Binder substitutions against Pre-16S rRNA nuclease

The target is Pre-16S rRNA nuclease: MIIGIDPDLTKSGVAILSPSLELRNLTFAEVVKLFSSEQANIKKVVIEAGWLNKKANHHGAVGQRKSVGEQIARRVGLNHATGMHLADMAESLGLKVVLVRPTRSKKNAEDFKRITGWTGRSNQETRDAAMLIWGMV

The starting binder is: NVSNEAWEEMQELVQRLNPAIFFGMDGPGLEKVLKDTKEYLEKAEEYGEPAEELVQVMKNSIKRAKEKGPTPAQQKAIEEFEKILQ

Folding the sequences together gives this model.
């Protein structure tokens, strides 16, 4: 199986392709449990690595208050740290990890369904995770 | 370092070929993504695994689109990508 991860402090977007597609929103601990329980079956983990983008502006839209920009930057930093620790954990378990910088292309639910045939619920985090790995199996 | 850039370029190509294979795209946009895909794969020996994965992604995506009954525009795009894979 191949696993795609869009890191998030609260719950990461996780896609599992084996060759059927599964989408989940998982906590850090749940992802680590997935790595451990499926260790022998995982061919690679592909993780969106926002921390590889150089110091991007974290202020959000033009005209936002400074406190809003600081909140966005802190949340981005927490999500980056989540992803860095997931990558380290996967590597420590002997899993192959591929890190990719965020893309600007995002699929809404309609386009995602047309590409993947997915008929269940999805959110942006799980769709982004799936698009990291779509077609690899 | 090289693997990161090769992976990013591969994923950008996948995002661009998906509309052609799954939605049916025609004209200059299709010609551009075909050219860029061909050029990427000409460097496959240099890129290694990302290029192997692009080939696998293309094969799997074509198979899935064919199973769903492609439109004429999709079938044309599929045939052009198949030529690259020959």
């Amino acid at each position: 199986m191949i696993i795609g991860i869009d890191p998030d402090l609260t719950k990461s977007g996780v896609a599992i392709l084996s060759p059927s597609l599964e989408l989940r929103n998982l906590t850090f601990a749940e992802v680590v449990k997935l790595f451990s329980s499926e260790q022998a079956n995982i061919k690679k983990v592909v993780i969106e690595a926002g921390w590889l983008n150089k110091k991007a502006n974290h202020h959000g839209a033009v005209g936002q208050r400074k406190s809003v920009g600081e909140q966005i930057a802190r949340r981005v930093g927490l999500n980056h740290a989540t992803g860095m620790h997931l990558a380290d954990m996967a590597e420590s378990l002997g899993l192959k990890v591929v890190l990719v910088r965020p893309t600007r292309s995002k699929k809404n639910a309609e386009d995602f369904k047309r590409i993947t045939g997915w008929t269940g619920r999805s959110n942006q985090e799980t769709r982004d995770a799936a698009m990291l790995i779509w077609g690899m199996v | 370092n090289v693997s990161n850039e090769a992976w990013e370029e591969m994923q950008e190509l996948v995002q661009r070929l998906n509309p052609a294979i799954f939605f049916g795209m025609d004209g200059p946009g299709l010609e551009k993504v075909l050219k860029d895909t061909k050029e990427y794969l000409e460097k496959a020996e240099e890129y290694g695994e990302p290029a192997e994965e692009l080939v696998q992604v293309m094969k799997n995506s074509i198979k899935r689109a064919k199973e769903k009954g492609p439109t004429p525009a999709q079938q044309k795009a599929i045939e052009e990508f198949e030529k690259i894979l020959q």

All structures and outcomes here are computed, and none has been confirmed by experiment.

What do the binder substitutions E5W and Q11F do together? E5 has no steady partner, while Q11 touches target V100 and L132 and hydrogen-bonds to the L132 backbone. The pair is predicted to strengthen binding greatly and becomes the running best. W5 also lacks a steady contact, but F11 lies against target V46, V98, V100 and M136. A nonpolar ring plausibly suits this hydrophobic patch, though the round does not separate the two substitutions.

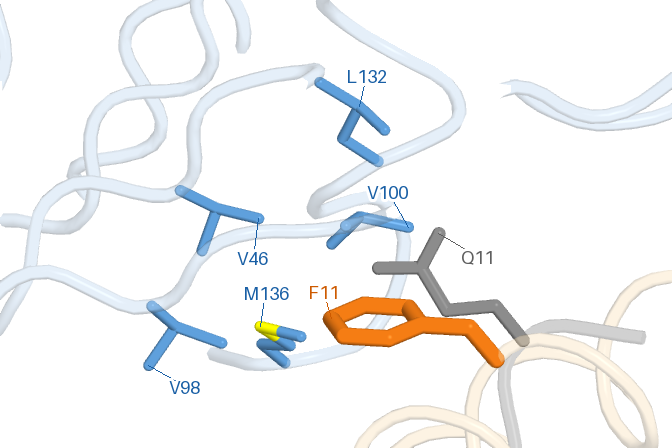
Q11F near target V46, V98, V100, L132 and M136, with the old side chain gray, the new one orange and target residues blue. Dashes in these pictures mark polar contacts in a single prediction; the text follows the consensus of the predictions, so the two can differ.

How do F23I and N60D fare? Binder F23 rests on target D111, R114 and I115, and binder N60 hydrogen-bonds to the target backbone at G135 and V137. Affinity is expected to be sharply reduced. The variant cannot be placed reliably on the target, so contacts offer no explanation.

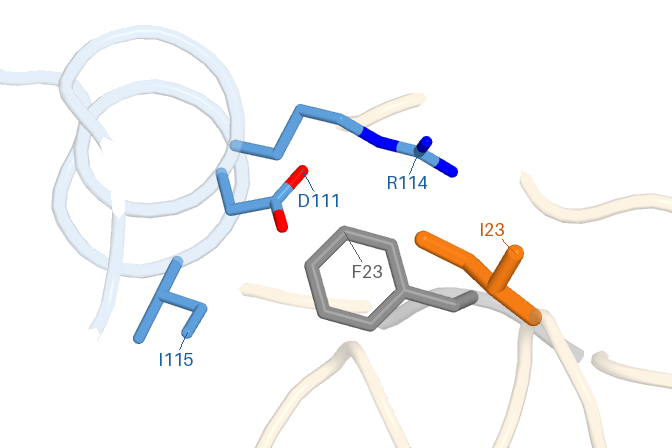
F23I laid onto the earlier pose, beside target D111, R114 and I115.

What about F11W with F22I? Binder F11 covers the hydrophobic patch, while F22 touches target I115 and makes a backbone hydrogen bond to target R114. This pair is predicted to weaken binding severely. No dependable bound structure emerges, and either substitution could be responsible.

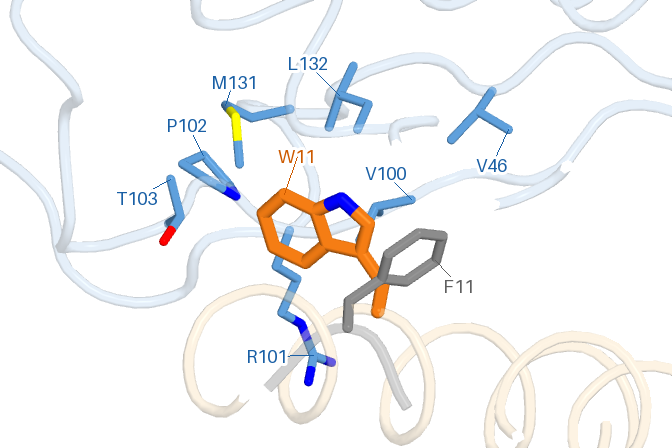
F11W among target residues including V46, V100, M131 and L132.

What does N18Y do, where the binder's asparagine only grazes target I115 and M131? It is expected to enhance affinity, and it joins E5W and Q11F in the running best. Y18 settles against target I115, M131 and W134, probably because its larger ring spans nonpolar surface that asparagine hardly reaches.

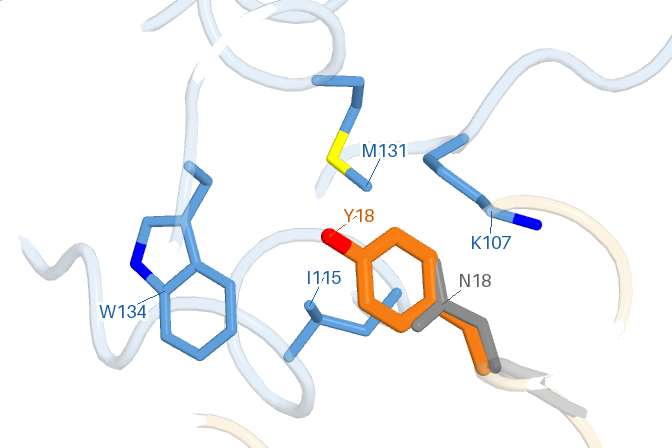
N18Y beside target K107, I115, M131 and W134.

How does V57H compare? Binder V57 touches target G135 and M136 and now shares a backbone hydrogen bond with G135. The substitution is predicted to diminish binding. H57 contacts target W134 and G135 and bonds to the W134 backbone, but the G135 bond and M136 contact disappear. Compact valine may let the two backbones meet more easily.

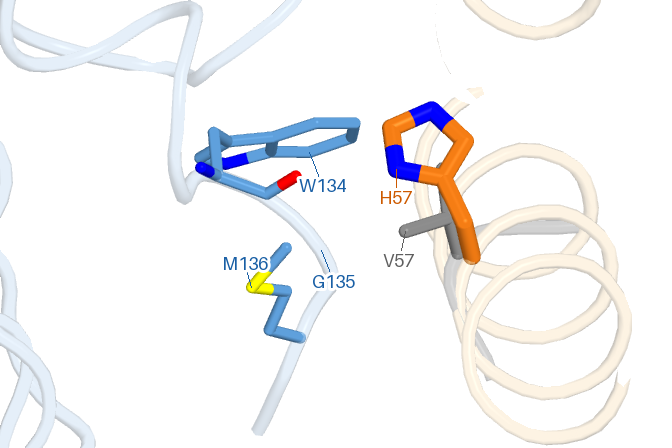
V57H beside target W134, G135 and M136.

What happens with E8R, at a binder glutamate that forms a salt bridge with target R101? Binding is predicted to weaken. R8 still touches R101, but two positive charges now sit close together, so repulsion likely replaces attraction.

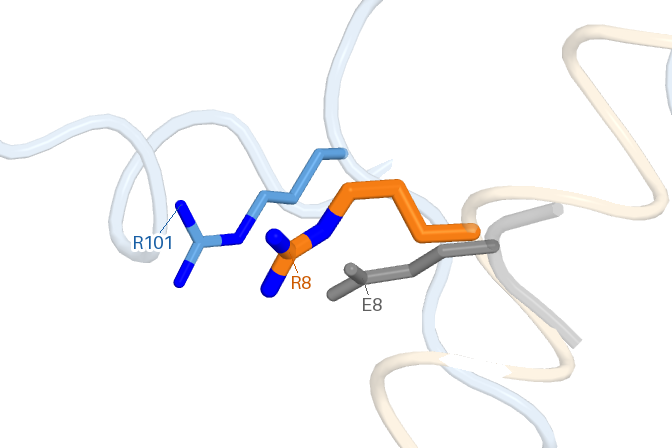
E8R beside target R101.

What follows from F11L with R64H? Binder F11 lies on the hydrophobic patch, and R64 touches target T116 and W134 while hydrogen-bonding to the backbone of target K113. The combination is expected to reduce affinity greatly. L11 contacts only target V100 and L132, and H64 just brushes W134. Both sites seem to lose reach, though their shares of the effect are unknown.

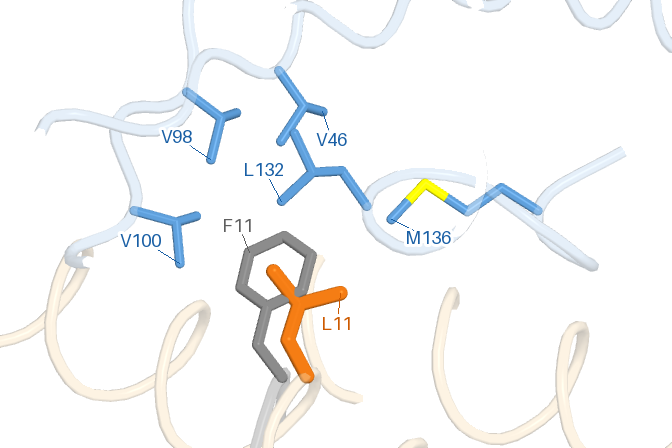
F11L near target V46, V98, V100, L132 and M136.

How does W7I affect the binder, whose tryptophan leans on target K44 and V98? It is predicted to diminish binding. I7 scarcely reaches V98, and the salt bridges from binder E49 to target K44 and binder E53 to target K43 vanish. The broad ring may help seat this edge of the interface.

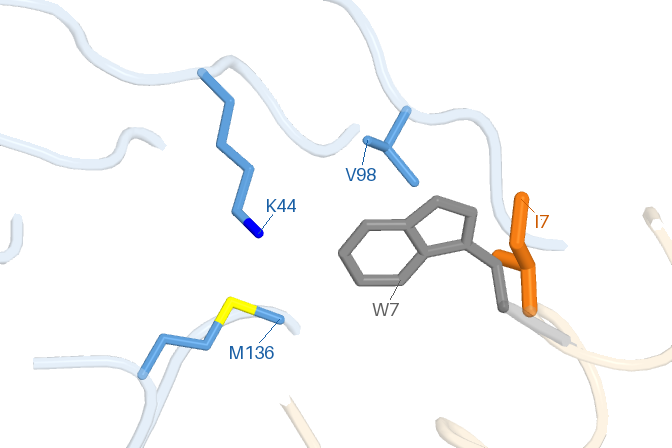
W7I near target K44, V98 and M136.

What if E49Y accompanies V57H? Binder E49 forms salt bridges with target K44 and K96, while V57 sits against target G135 and M136. Predicted binding weakens greatly. Y49 finds no steady partner, and H57 touches G135 and M136 without the backbone bond. Losing the charge pairs probably adds to the cost of V57H alone.

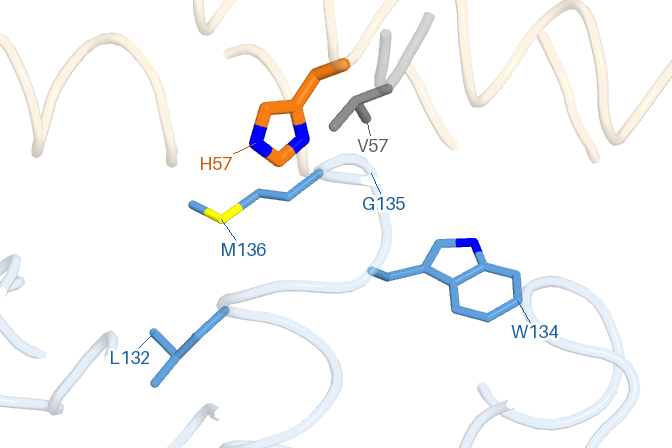
V57H near target L132, W134, G135 and M136.

What does F11R do on its own, replacing the ring that contacts target V46, V98, V100 and M136? It is expected to reduce affinity sharply. R11 touches target V100 and L132 and hydrogen-bonds to the M131 and L132 backbones. Those bonds apparently cannot make up for lost hydrophobic contact, which supports a major role for binder F11.

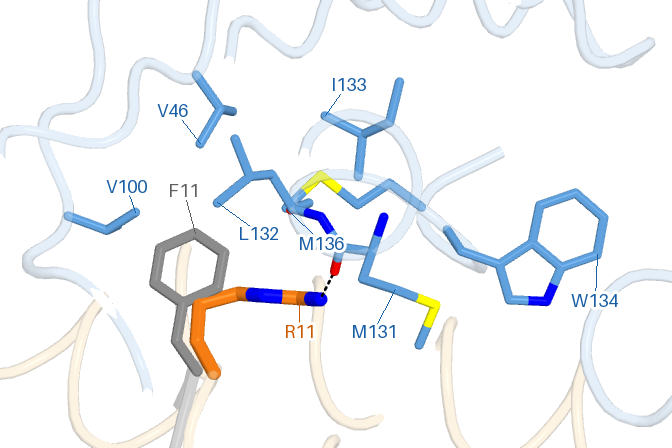
F11R among target residues including V46, V100, M131, L132 and M136.

What comes of N60T, where the binder's asparagine hydrogen-bonds to the target backbone at G135 and V137? Predicted binding is essentially unchanged, and the running best keeps N60. T60 retains the G135 bond and adds contact with target W134, perhaps offsetting the lost V137 bond.

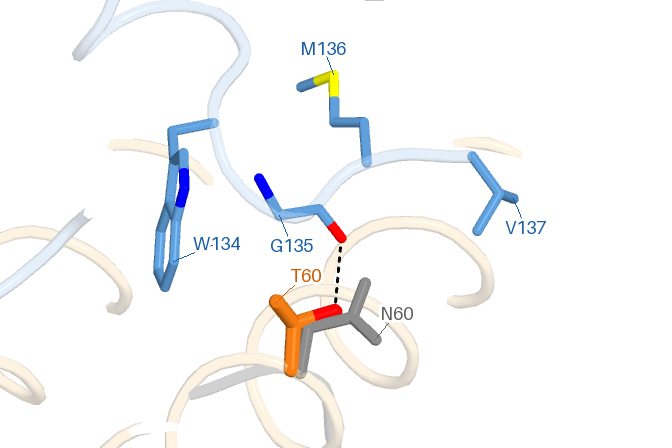
N60T beside target W134, G135, M136 and V137.

And N60W together with S61I? Binder N60 makes those same backbone bonds, while S61 lightly touches target W134. This round is predicted to diminish binding greatly and yields no trustworthy placement on the target. Crowding by two larger side chains is possible, but there are no contacts to confirm it.

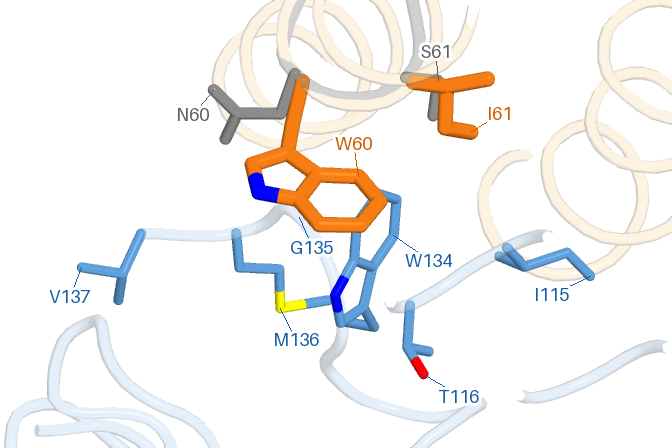
N60W and S61I laid onto the earlier pose, near target residues including W134, G135 and V137.

What is the effect of E53P? Binder E53 forms salt bridges with target K43 and K44 and also touches M136. A large reduction in affinity is expected, and the bound arrangement is uncertain. Proline removes the negative charge and may also distort the binder's third helix.

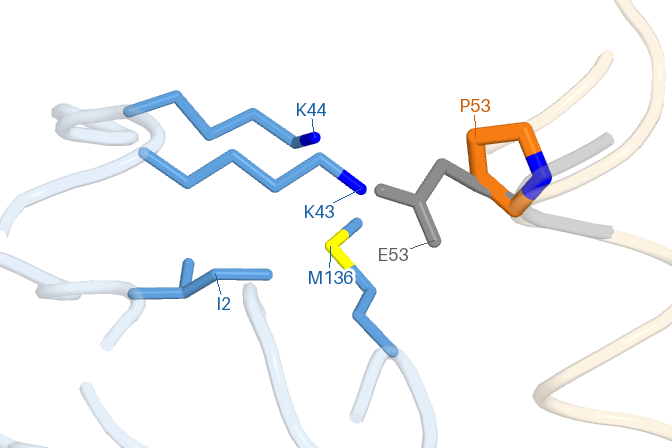
E53P laid onto the earlier pose, near target I2, K43, K44 and M136.

How do E8W and F22D perform? Binder E8 pairs with target R101, and F22 now contacts target W134 as well as I115. Together they are predicted to weaken binding severely. W8 touches R101 and bonds to the backbone of target L99 but forms no salt bridge, while D22 keeps I115 and loses W134. The missing charge pair and missing ring could both contribute.

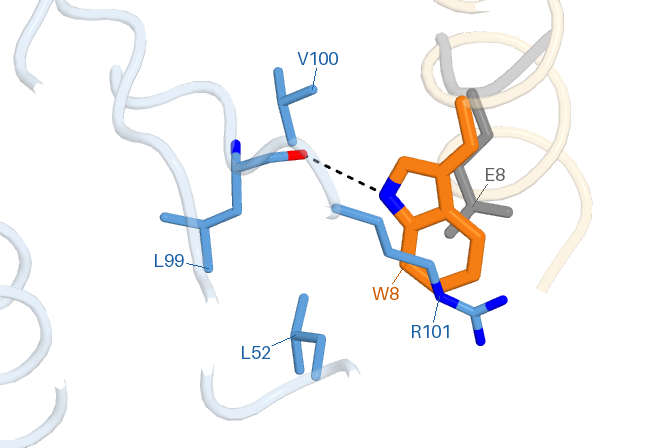
E8W near target L52, L99, V100 and R101.

What does R64K change, where the binder's arginine touches target T116 and W134 and bonds to the K113 backbone? It is expected to reduce affinity greatly. K64 keeps only the W134 contact. Positive charge alone seems insufficient, and arginine's longer reach and flat, hydrogen-bonding tip probably matter.

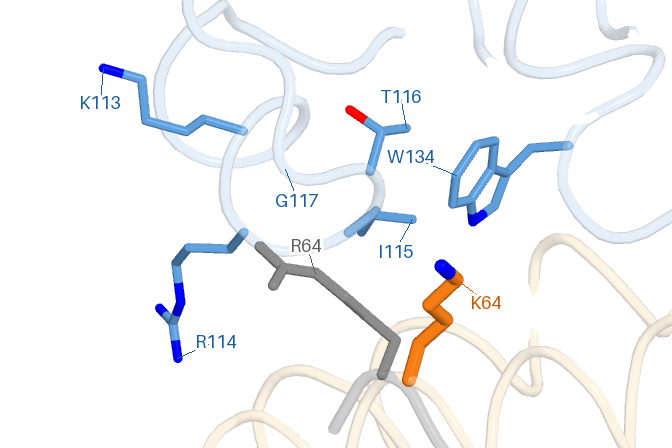
R64K among target residues including K113, T116 and W134.

What happens when E8R comes with Q56K? Binder E8 pairs with target R101, and binder Q56 rests against target M136. The pair is predicted to diminish binding. K56 keeps the M136 contact but sits near target K43, while R8 again faces R101. Repulsion is plausible at both sites, though E8R alone gives a similar outcome.

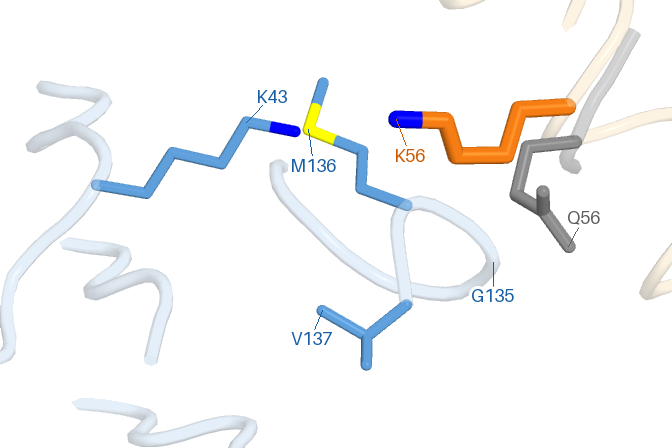
Q56K near target K43, G135, M136 and V137.

Where do F23Y and E49D lead? Binder F23 contacts target D111, R114 and I115, and binder E49 pairs with target K44 and K96. Affinity is expected to be reduced. The binder shifts on the target, Y23 loses D111, and D49 has no steady contact. Aspartate may be too short to reach the lysines, but the shift and the second substitution cloud the cause.

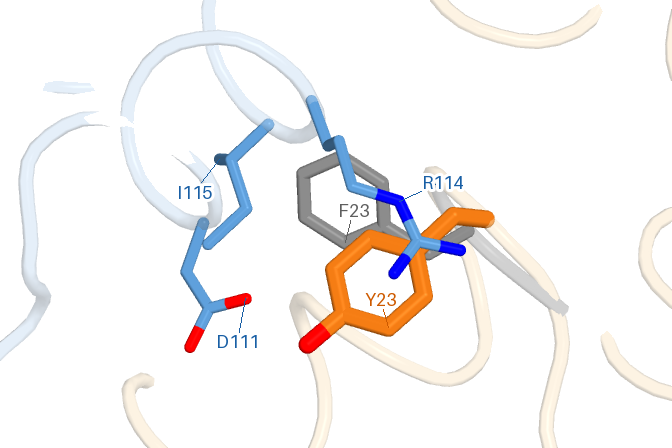
F23Y beside target D111, R114 and I115, with the old binder laid onto the new pose.

What results from F11I with F22H? Binder F11 spans the hydrophobic patch, while F22 touches target I115 and W134 and bonds through its backbone to R114. Binding is predicted to weaken greatly. I11 retains only target V100 and M136, and H22 only I115. Both replacements seem to cover less nonpolar surface, although neither is tested alone.

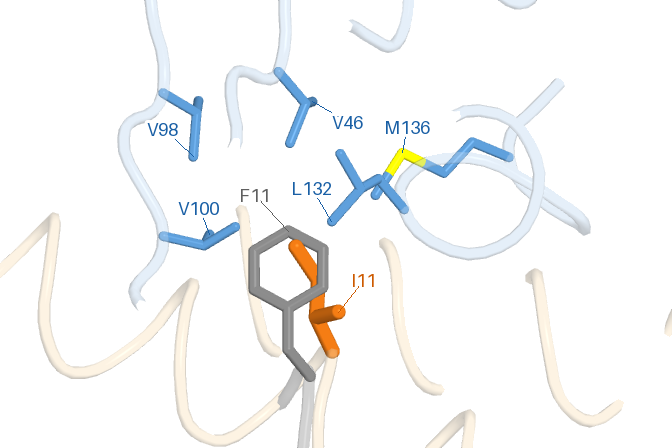
F11I near target V46, V98, V100, L132 and M136.

How does W7F fare, given that binder W7 lies against target K44 and V98? It is predicted to diminish binding sharply. F7 keeps V98 but loses K44, and binder F11 also loses its V98 contact. Tryptophan's size appears important, though the contacts do not explain why phenylalanine fares worse than isoleucine.

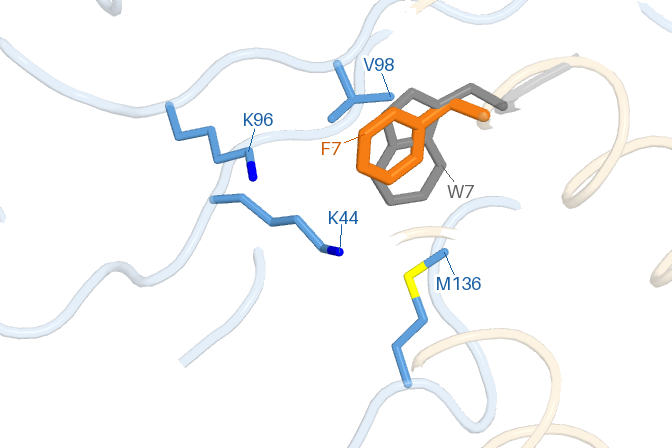
W7F near target K44, K96, V98 and M136.

The best design overall carries E5W, Q11F and N18Y, a combination predicted to boost binding greatly over the start, with a confidently modelled interface. Its sequence is: NVSNWAWEEMFELVQRLYPAIFFGMDGPGLEKVLKDTKEYLEKAEEYGEPAEELVQVMKNSIKRAKEKGPTPAQQKAIEEFEKILQ

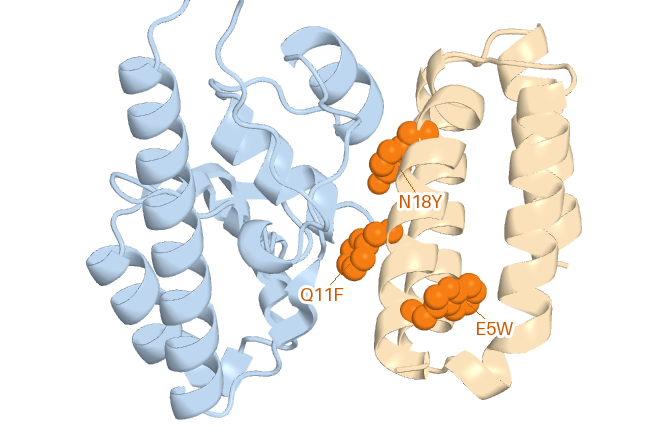
The whole final complex, with the target pale blue, the binder pale orange and side chains that differ from the start as orange spheres.

On the binder's first helix, the predictions favor aromatic side chains matched to each site: W7 against target K44 and V98, F11 on target V46, V98, V100 and M136, and Y18 across target I115, M131 and W134. They also favor keeping binder F22 and F23 around target I115, although that evidence comes only from paired substitutions. Binder W5 has no demonstrated role.

Opposite the target's positive charges, they favor binder glutamates: E8 for R101, E49 for K44 and K96, and E53 for K43 and K44. Near target W134 to V137, the binder's third helix does best with compact V57, a small polar asparagine or threonine at 60, and arginine at 64. The predictions argue against a positive charge at binder positions 8 or 11, smaller side chains at 7 or 64, histidine at 57 and proline at 53.